Student: The target is a DUF4426 domain-containing protein from Xanthomonadaceae: MRTTLTLLLGTALLLGCSAEPSSPPAGNPASSANQQEATARIGDTTVRATVLQTALLGELVADKYGIARADNQVMLLVGLRQGESSKEISVPARITATATDLRGQRHTIELRELHSGELLDYLGTVQVSLPDTLRFELDITLENGAHSTMRFNREFLPL

The starting minibinder is: MDRYRLDENRYVEVDDDDNLYLYDGDEVKYYPASKVEFLPDGRDDFRRLFFEYDGEVYSARVRRR

Predicted starting complex, target first:
């Protein structure tokens, strides 16, 4: 198997996730590899995308987000932030999201806005057949018209 | 402690042991860490917190200490 996935695609979002391993709780089957955040920049806006099997969410989180907890469901959470340090703000965007599985089947992920205090995030879910790897593609357009495409892959295993 | 606003009239503070204090006008409500849930938010300096108040679940972005 030689999946040398090097950069043939144009402008890379292949910065590598800067996710460091959190110390997972002892005895927790959750994989650290599935919690790394993807990041991209559009001018002075940072885009952060998190994916997680919804069975790994706590009950309060699942309730707040209005989603069911399931091993075979993946949450996509996208936030756009401007500024640094003392005054980071959320900014809106138009986001088109898709996930493609290892069999080449492409799924559109419908995103909805989540407002939590001053935070604005975009949330969607997609079903997954376990085990699988999903290839995510997000087309992001800011209100000022700036546009970028963000791509990342994530592996999902039975929990 | 940093103060995290929920809306115009309410804010929360989180201590070093992840206990939460909700300020609602003149009232203060206490939530031990066992009643609070967190998600990572960028794994840098922030987390999303979640707690239940009066039958509803609230969320805010808070700084990780």
């Amino acid at each position: 198997m030689r999946t040398t996935l090097t950069l043939l695609l144009g402008t890379a979002l292949l910065l590598g996730c800067s996710a460091e391993p959190s110390s997972p709780p002892a005895g927790n089957p959750a994989s650290s590899a599935n919690q790394q955040e993807a990041t991209a920049r559009i001018g002075d806006t940072t885009v952060r995308a998190t994916v997680l099997q919804t069975a790994l969410l706590g009950e309060l989180v699942a309730d707040k987000y209005g989603i069911a907890r399931a091993d075979n469901q993946v949450m996509l959470l996208v936030g756009l932030r401007q500024g640094e340090s003392s005054k980071e703000i959320s900014v809106p965007a138009r986001i088109t999201a898709t996930a493609t599985d290892l069999r080449g089947q492409r799924h559109t992920i419908e995103l909805r806005e989540l407002h939590s205090g001053e935070l604005l995030d975009y949330l969607g879910t997609v079903q997954v057949s376990l085990p699988d790897t999903l290839r995510f593609e997000l087309d992001i357009t800011l209100e000022n018209g700036a546009h970028s495409t963000m791509r990342f892959n994530r592996e999902f295993l039975p929990l | 402690m940093d103060r995290y606003r929920l809306d115009e009239n309410r804010y929360v503070e989180v201590d070093d042991d992840d206990n939460l204090y909700l300020y609602d006008g003149d009232e203060v409500k206490y939530y031990p860490a066992s009643k609070v849930e967190f998600l990572p938010d960028g794994r840098d300096d922030f987390r999303r917190l979640f707690f239940e108040y009066d039958g509803e679940v609230y969320s805010a972005r808070v700084r990780r200490r």

How does it sit?

Tutor: Structures and binding effects here are all computed, not measured. Binder Glu37, Leu39, Phe50 and Val57, all on strands, lie against the target helix spanning Glu59 to Tyr65. Binder Arg48 and Arg61 form salt bridges with target Asp121 and Glu88, respectively.

Student: What does the binder replacement Ser59→Glu do?

Tutor: It ranks better and becomes the parent sequence, the one we build on and compare against. Serine only grazes the target from its strand. Glutamate reaches target Lys64, Tyr65 and Ser116, hydrogen-bonding to the last two, so its length probably helps. Binder Asp41 also gains a salt bridge with target Arg81.

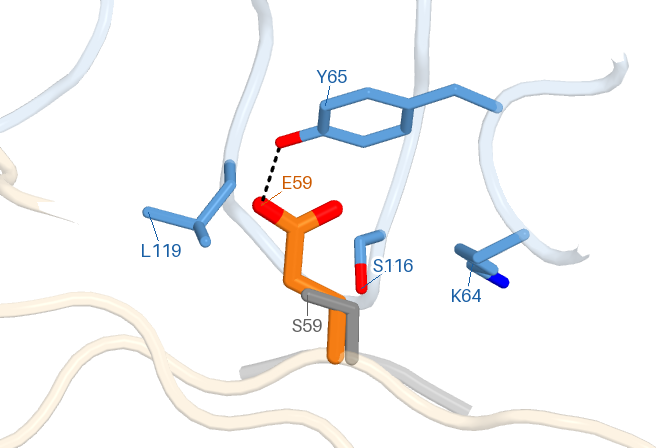
Ser59→Glu, with the old side chain gray, the new one orange, and target Lys64, Tyr65 and Ser116 blue. The close-ups each come from a single predicted structure, whose polar contacts are dashed; only those that persist from model to model count as bonds in the text.

Student: And Gly42→Arg with Phe50→Ile?

Tutor: That design scores far below the parent sequence, where loop Gly42 skims target Glu37 and Arg48, and Phe50 rests on target Val61, Lys64 and Tyr65. It has no reliable predicted placement, and either replacement could be responsible.

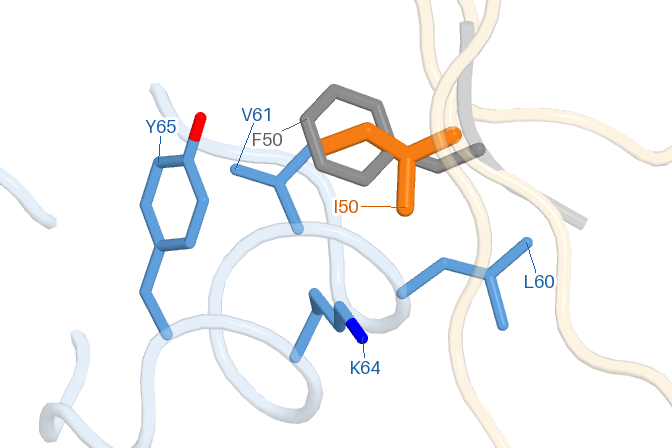
Phe50→Ile, overlaid on the parent pose, near target Val61, Lys64 and Tyr65.

Student: What about Phe46→Leu with Glu59→Arg?

Tutor: It ranks far worse, with no dependable pose. Binder Phe46 only brushes target Ser85, so I suspect the charge reversal at the better-connected position 59, though the effects aren't separated.

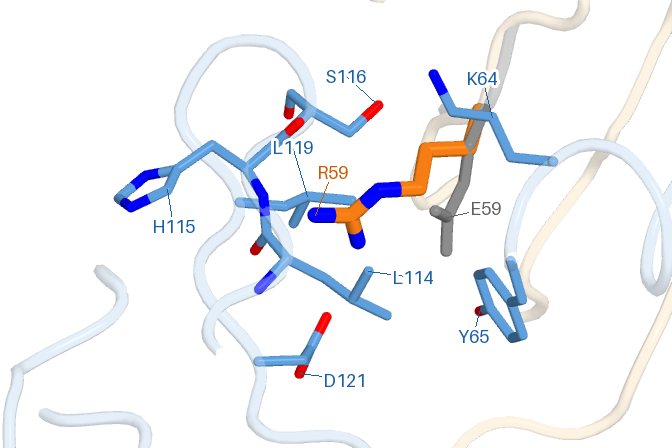
Glu59→Arg, overlaid on the parent pose, near target Lys64, Tyr65 and Ser116.

Student: How does Arg48→Met fare?

Tutor: It is predicted to destabilize the complex greatly. The binder's arginine lies against target Leu77 and pairs with target Asp121. The new arrangement is uncertain, but neutral methionine cannot keep that salt bridge, a likely cause.

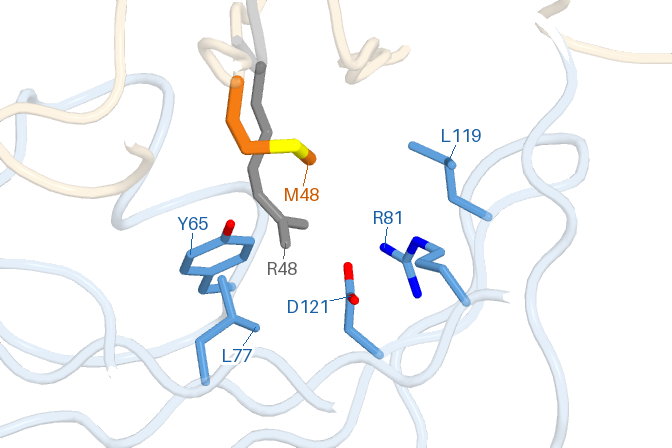
Arg48→Met beside target Leu77, Arg81 and Asp121.

Student: And Phe50→Tyr with Glu52→Leu?

Tutor: The pair scores far below the parent sequence and can't be placed reliably. Binder Glu52 hardly reaches target Leu60, whereas Phe50 sits against the target helix. An added hydroxyl may fit poorly there, but the leucine could also contribute.

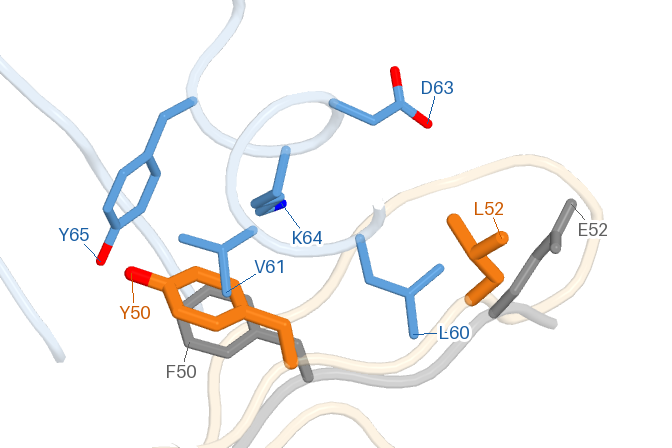
Phe50→Tyr and Glu52→Leu, overlaid on the parent pose, near target Leu60, Val61 and Tyr65.

Student: What happens with Glu37→Asn and Gly42→Trp?

Tutor: This design ranks far worse, its pose unresolved. Binder Glu37 normally hydrogen-bonds to the backbone of target Glu59, Leu60 and Val61. Asparagine might lose those bonds, or tryptophan might crowd the binder's loop.

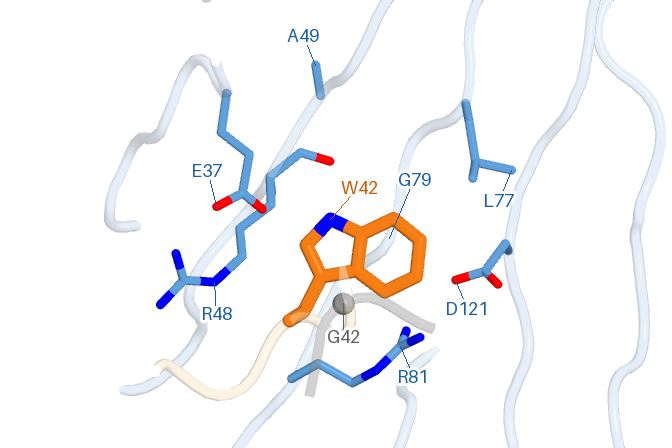
Gly42→Trp beside target Glu37, Arg48 and Arg81.

Student: And Glu37→Asn alone?

Tutor: It also ranks far worse, so the tryptophan isn't needed for the drop. Backbone NH groups at the start of a helix favor a negative partner, and binder Glu37 appears to cap the target helix this way. Shorter, neutral asparagine probably can't match it, though there is no trustworthy pose to check.

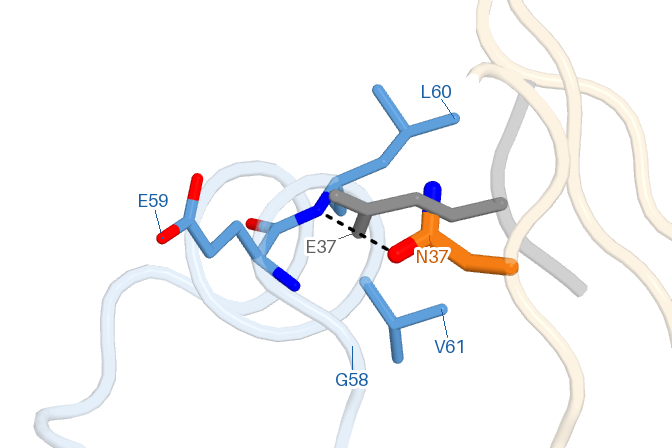
Glu37→Asn beside target Glu59, Leu60 and Val61.

Student: What does Glu52→Trp do?

Tutor: It scores below the parent sequence. Tryptophan settles against target Leu60, which glutamate only grazes, but binder Glu59 loses its packing on target Lys64. The new contact may not repay that loss.

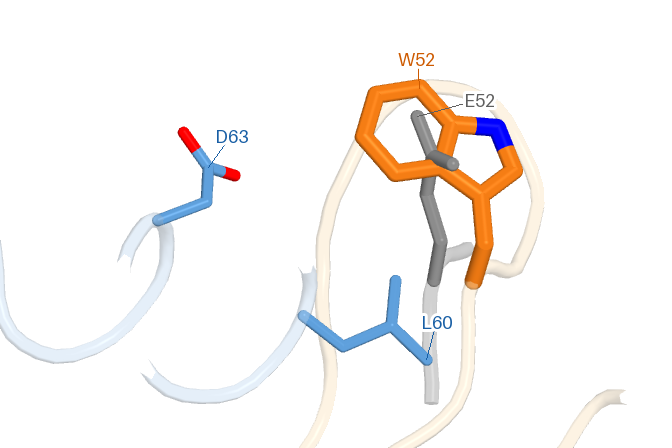
Glu52→Trp beside target Leu60 and Asp63.

Student: How about Arg48→Ala with Val57→Lys?

Tutor: Together they are predicted to destabilize the complex severely, leaving its geometry uncertain. Alanine cannot bridge to target Asp121. Binder Val57 lies against target Leu60, Asp63 and Lys64, where lysine could meet a like charge. Either change might matter.

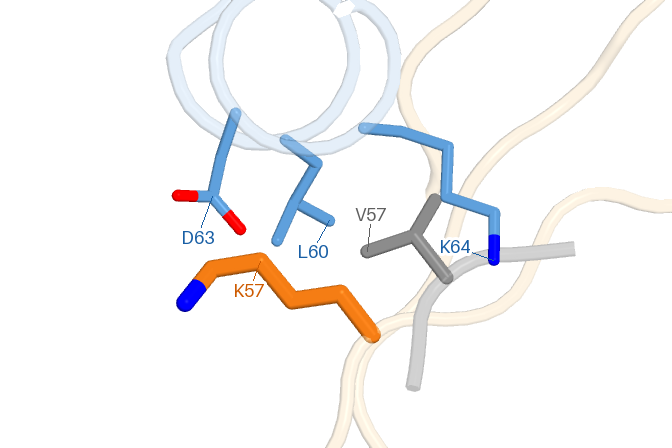
Val57→Lys beside target Leu60, Asp63 and Lys64.

Student: And Glu37→Arg with Val57→Trp?

Tutor: That ranks far worse, without a credible placement. Arginine reverses the charge of the apparent helix cap, and tryptophan may be too bulky for valine's place on the target helix. Their shares of the loss are unknown.

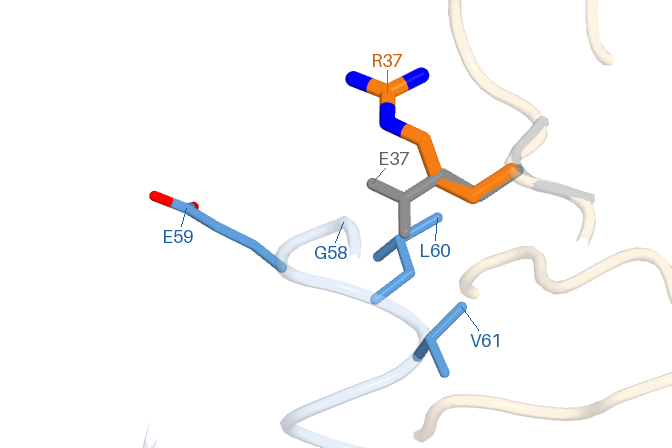
Glu37→Arg, overlaid on the parent pose, near target Glu59, Leu60 and Val61.

Student: What about Glu37→Lys?

Tutor: It scores far below the parent sequence. No clear pose emerges, but lysine's side chain cannot accept hydrogen bonds from the target backbone as glutamate's can, which fits the capping explanation.

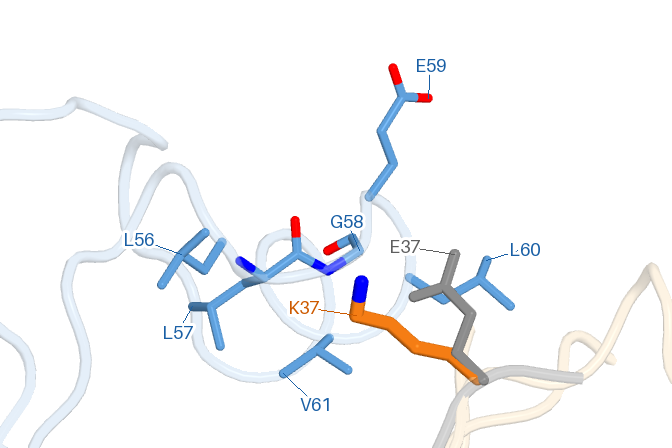
Glu37→Lys, overlaid on the parent pose, near target Gly58, Glu59 and Leu60.

Student: Suppose Glu37→Lys comes with Arg61→Gly?

Tutor: The design again ranks far worse and has no settled pose. Glycine gives up the side chain that pairs with target Glu88 and touches target Leu119. Since the lysine alone causes a large drop, glycine's effect is hidden.

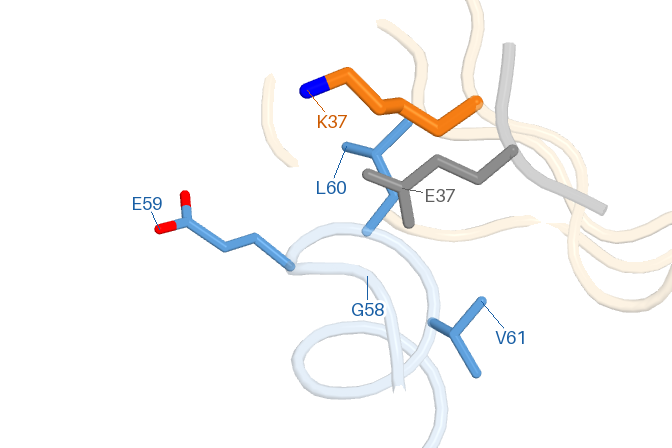
Glu37→Lys, overlaid on the parent pose, near target Glu59, Leu60 and Val61.

Student: How does Leu39→Val do?

Tutor: It is predicted to destabilize the complex sharply. In the parent sequence, this strand leucine touches target Tyr65. Valine is also hydrophobic but may be too short to reach, although its placement is unreliable.

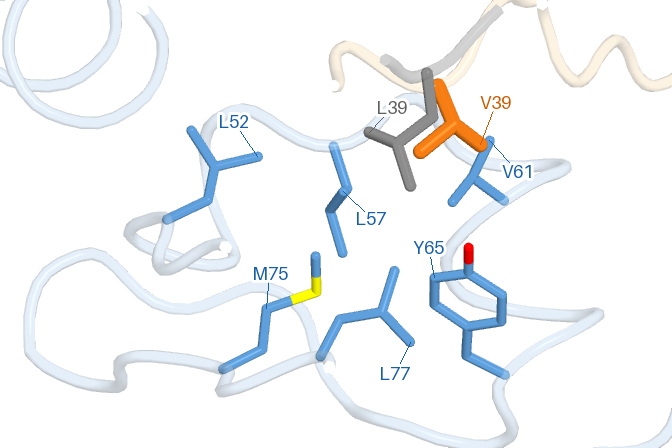
Leu39→Val beside target Val61, Tyr65 and Leu77.

Student: And Ala60→Val?

Tutor: This design scores above the parent sequence, so Val60 is carried forward with Glu59. Neither alanine nor valine keeps steady contact with the target, so contacts don't explain the gain. Valine's preference for strands might support the binder's fold.

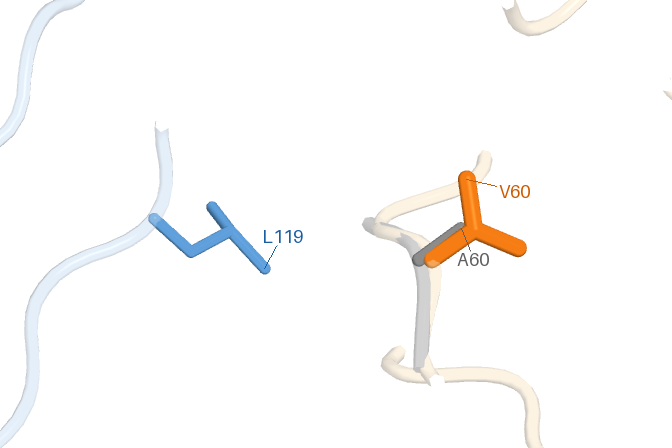
Ala60→Val, shown with target Leu119.

Student: What does Arg43→Glu change?

Tutor: It ranks about the same and isn't kept. The loop arginine touches target Arg48 and Ser85 and forms a salt bridge with target Glu88, while glutamate merely skims target Glu37 and Arg48. Relieving repulsion from target Arg48 may offset the lost bridge.

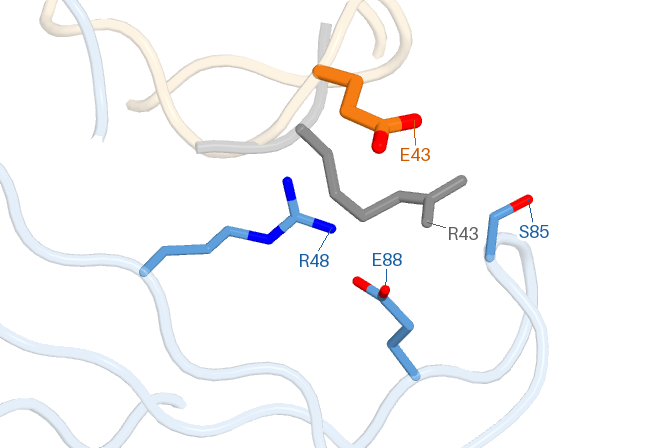
Arg43→Glu beside target Arg48, Ser85 and Glu88.

Student: And Val57→Leu?

Tutor: It ranks far worse. Leucine still touches target Leu60 and Lys64, but its backbone hydrogen bond goes to target Ser116 instead of Lys64. The binder shifts, and despite some new contacts, its Leu39 leaves target Val61 and Tyr65. The larger side chain seems to disturb the fit along the helix.

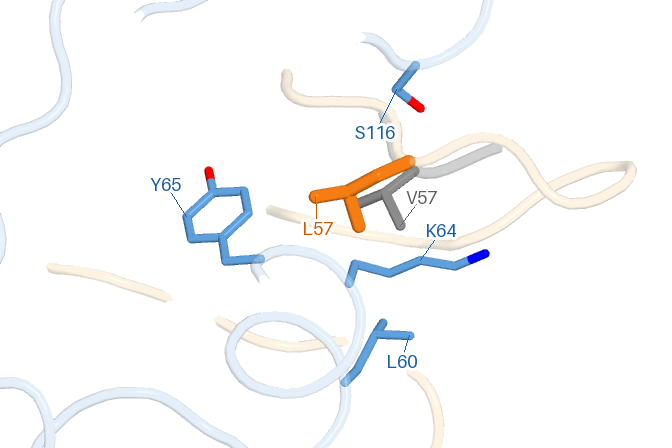
Val57→Leu, with the old binder overlaid on the new pose, near target Leu60, Lys64 and Ser116.

Student: How about Arg48→Trp?

Tutor: That scores far below the parent sequence, with no convincing pose. Like methionine, tryptophan offers hydrophobic surface for target Leu77 but no charge for target Asp121, again suggesting that the salt bridge matters.

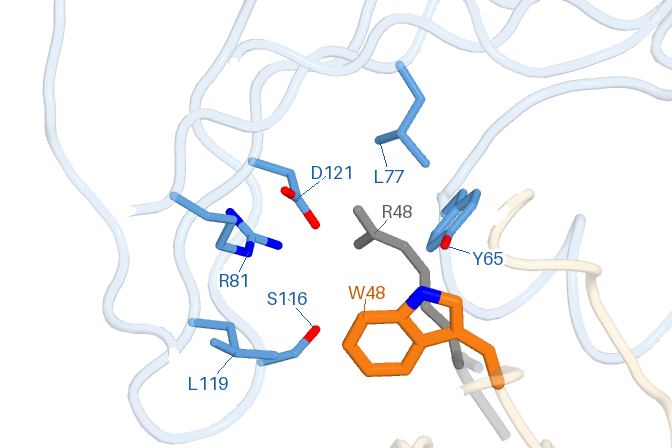
Arg48→Trp beside target Tyr65, Leu77 and Asp121.

Student: What do Gly42→Arg and Phe50→Ile do with Val60 present?

Tutor: They still rank far worse, and placement stays uncertain. In this parent sequence, Gly42 makes backbone hydrogen bonds with target Glu37 and Arg48. Disturbing that loop, removing binder Phe50's ring from the target helix, or both could explain it.

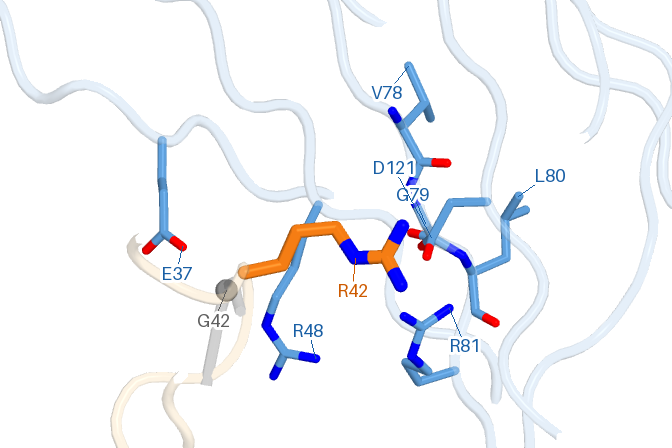
Gly42→Arg, overlaid on the parent pose, near target Glu37, Arg48 and Arg81.

Student: And Leu39→Phe with Arg61→Gln?

Tutor: This design ranks far better, and both replacements are kept. Where leucine touches target Val61 and Tyr65, phenylalanine reaches a hydrophobic patch of target Leu52, Leu57, Val61, Met75 and Leu77. Glutamine lies against target Ser116 and Leu119, giving up the bridge to target Glu88 but removing a like charge near target Arg81. Binder Arg48 also gains a hydrogen bond to target Tyr65 as binder Glu59 loses one. Fuller packing and less repulsion are both plausible, and neither replacement can be credited alone.

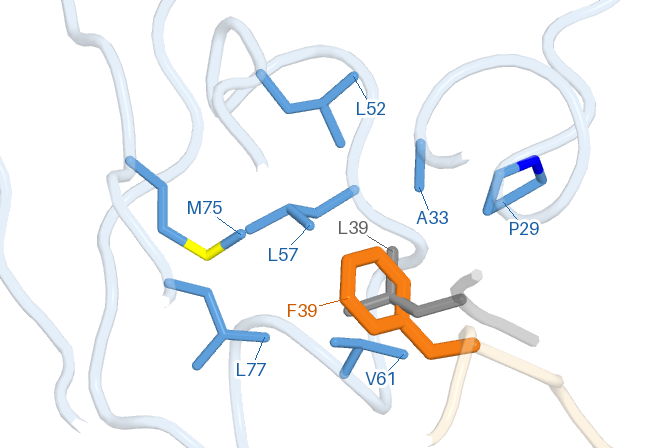
Leu39→Phe beside target Leu52, Leu57, Val61, Met75 and Leu77.

Student: Which design is best overall?

Tutor: That one, carrying Leu39→Phe, Ser59→Glu, Ala60→Val and Arg61→Gln. It scores far above the start, with a confidently predicted interface: MDRYRLDENRYVEVDDDDNLYLYDGDEVKYYPASKVEFFPDGRDDFRRLFFEYDGEVYEVQVRRR

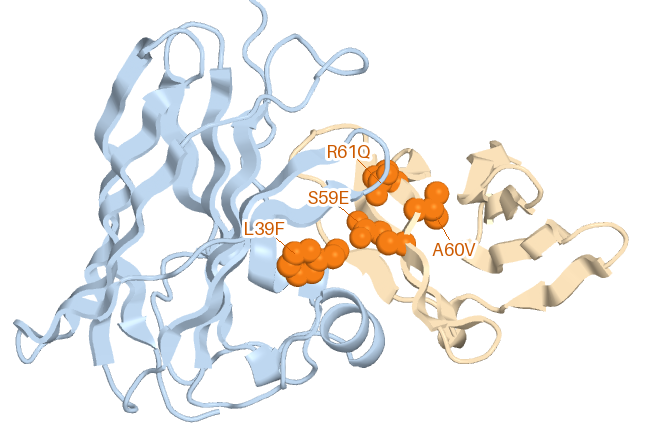
The final complex, with the target pale blue, the binder pale orange and side chains that differ from the start as orange spheres.

Student: So what does this target want from a binder?

Tutor: The predictions favor glutamate at binder position 37 to cap the target helix, arginine at 48 to pair with target Asp121, and compact valine at 57 against the helix. They also favor binder Glu59 near target Lys64 and Ser116, Val60 in the binder's strand, and binder Phe39 on the hydrophobic patch together with Gln61. Binder Phe50 and Gly42 look worth keeping, though that evidence comes only from paired replacements.

In the binder, the predictions argue against neutralizing or reversing the charge at 37, removing it at 48, shortening 39, enlarging 57, or putting tryptophan at 52.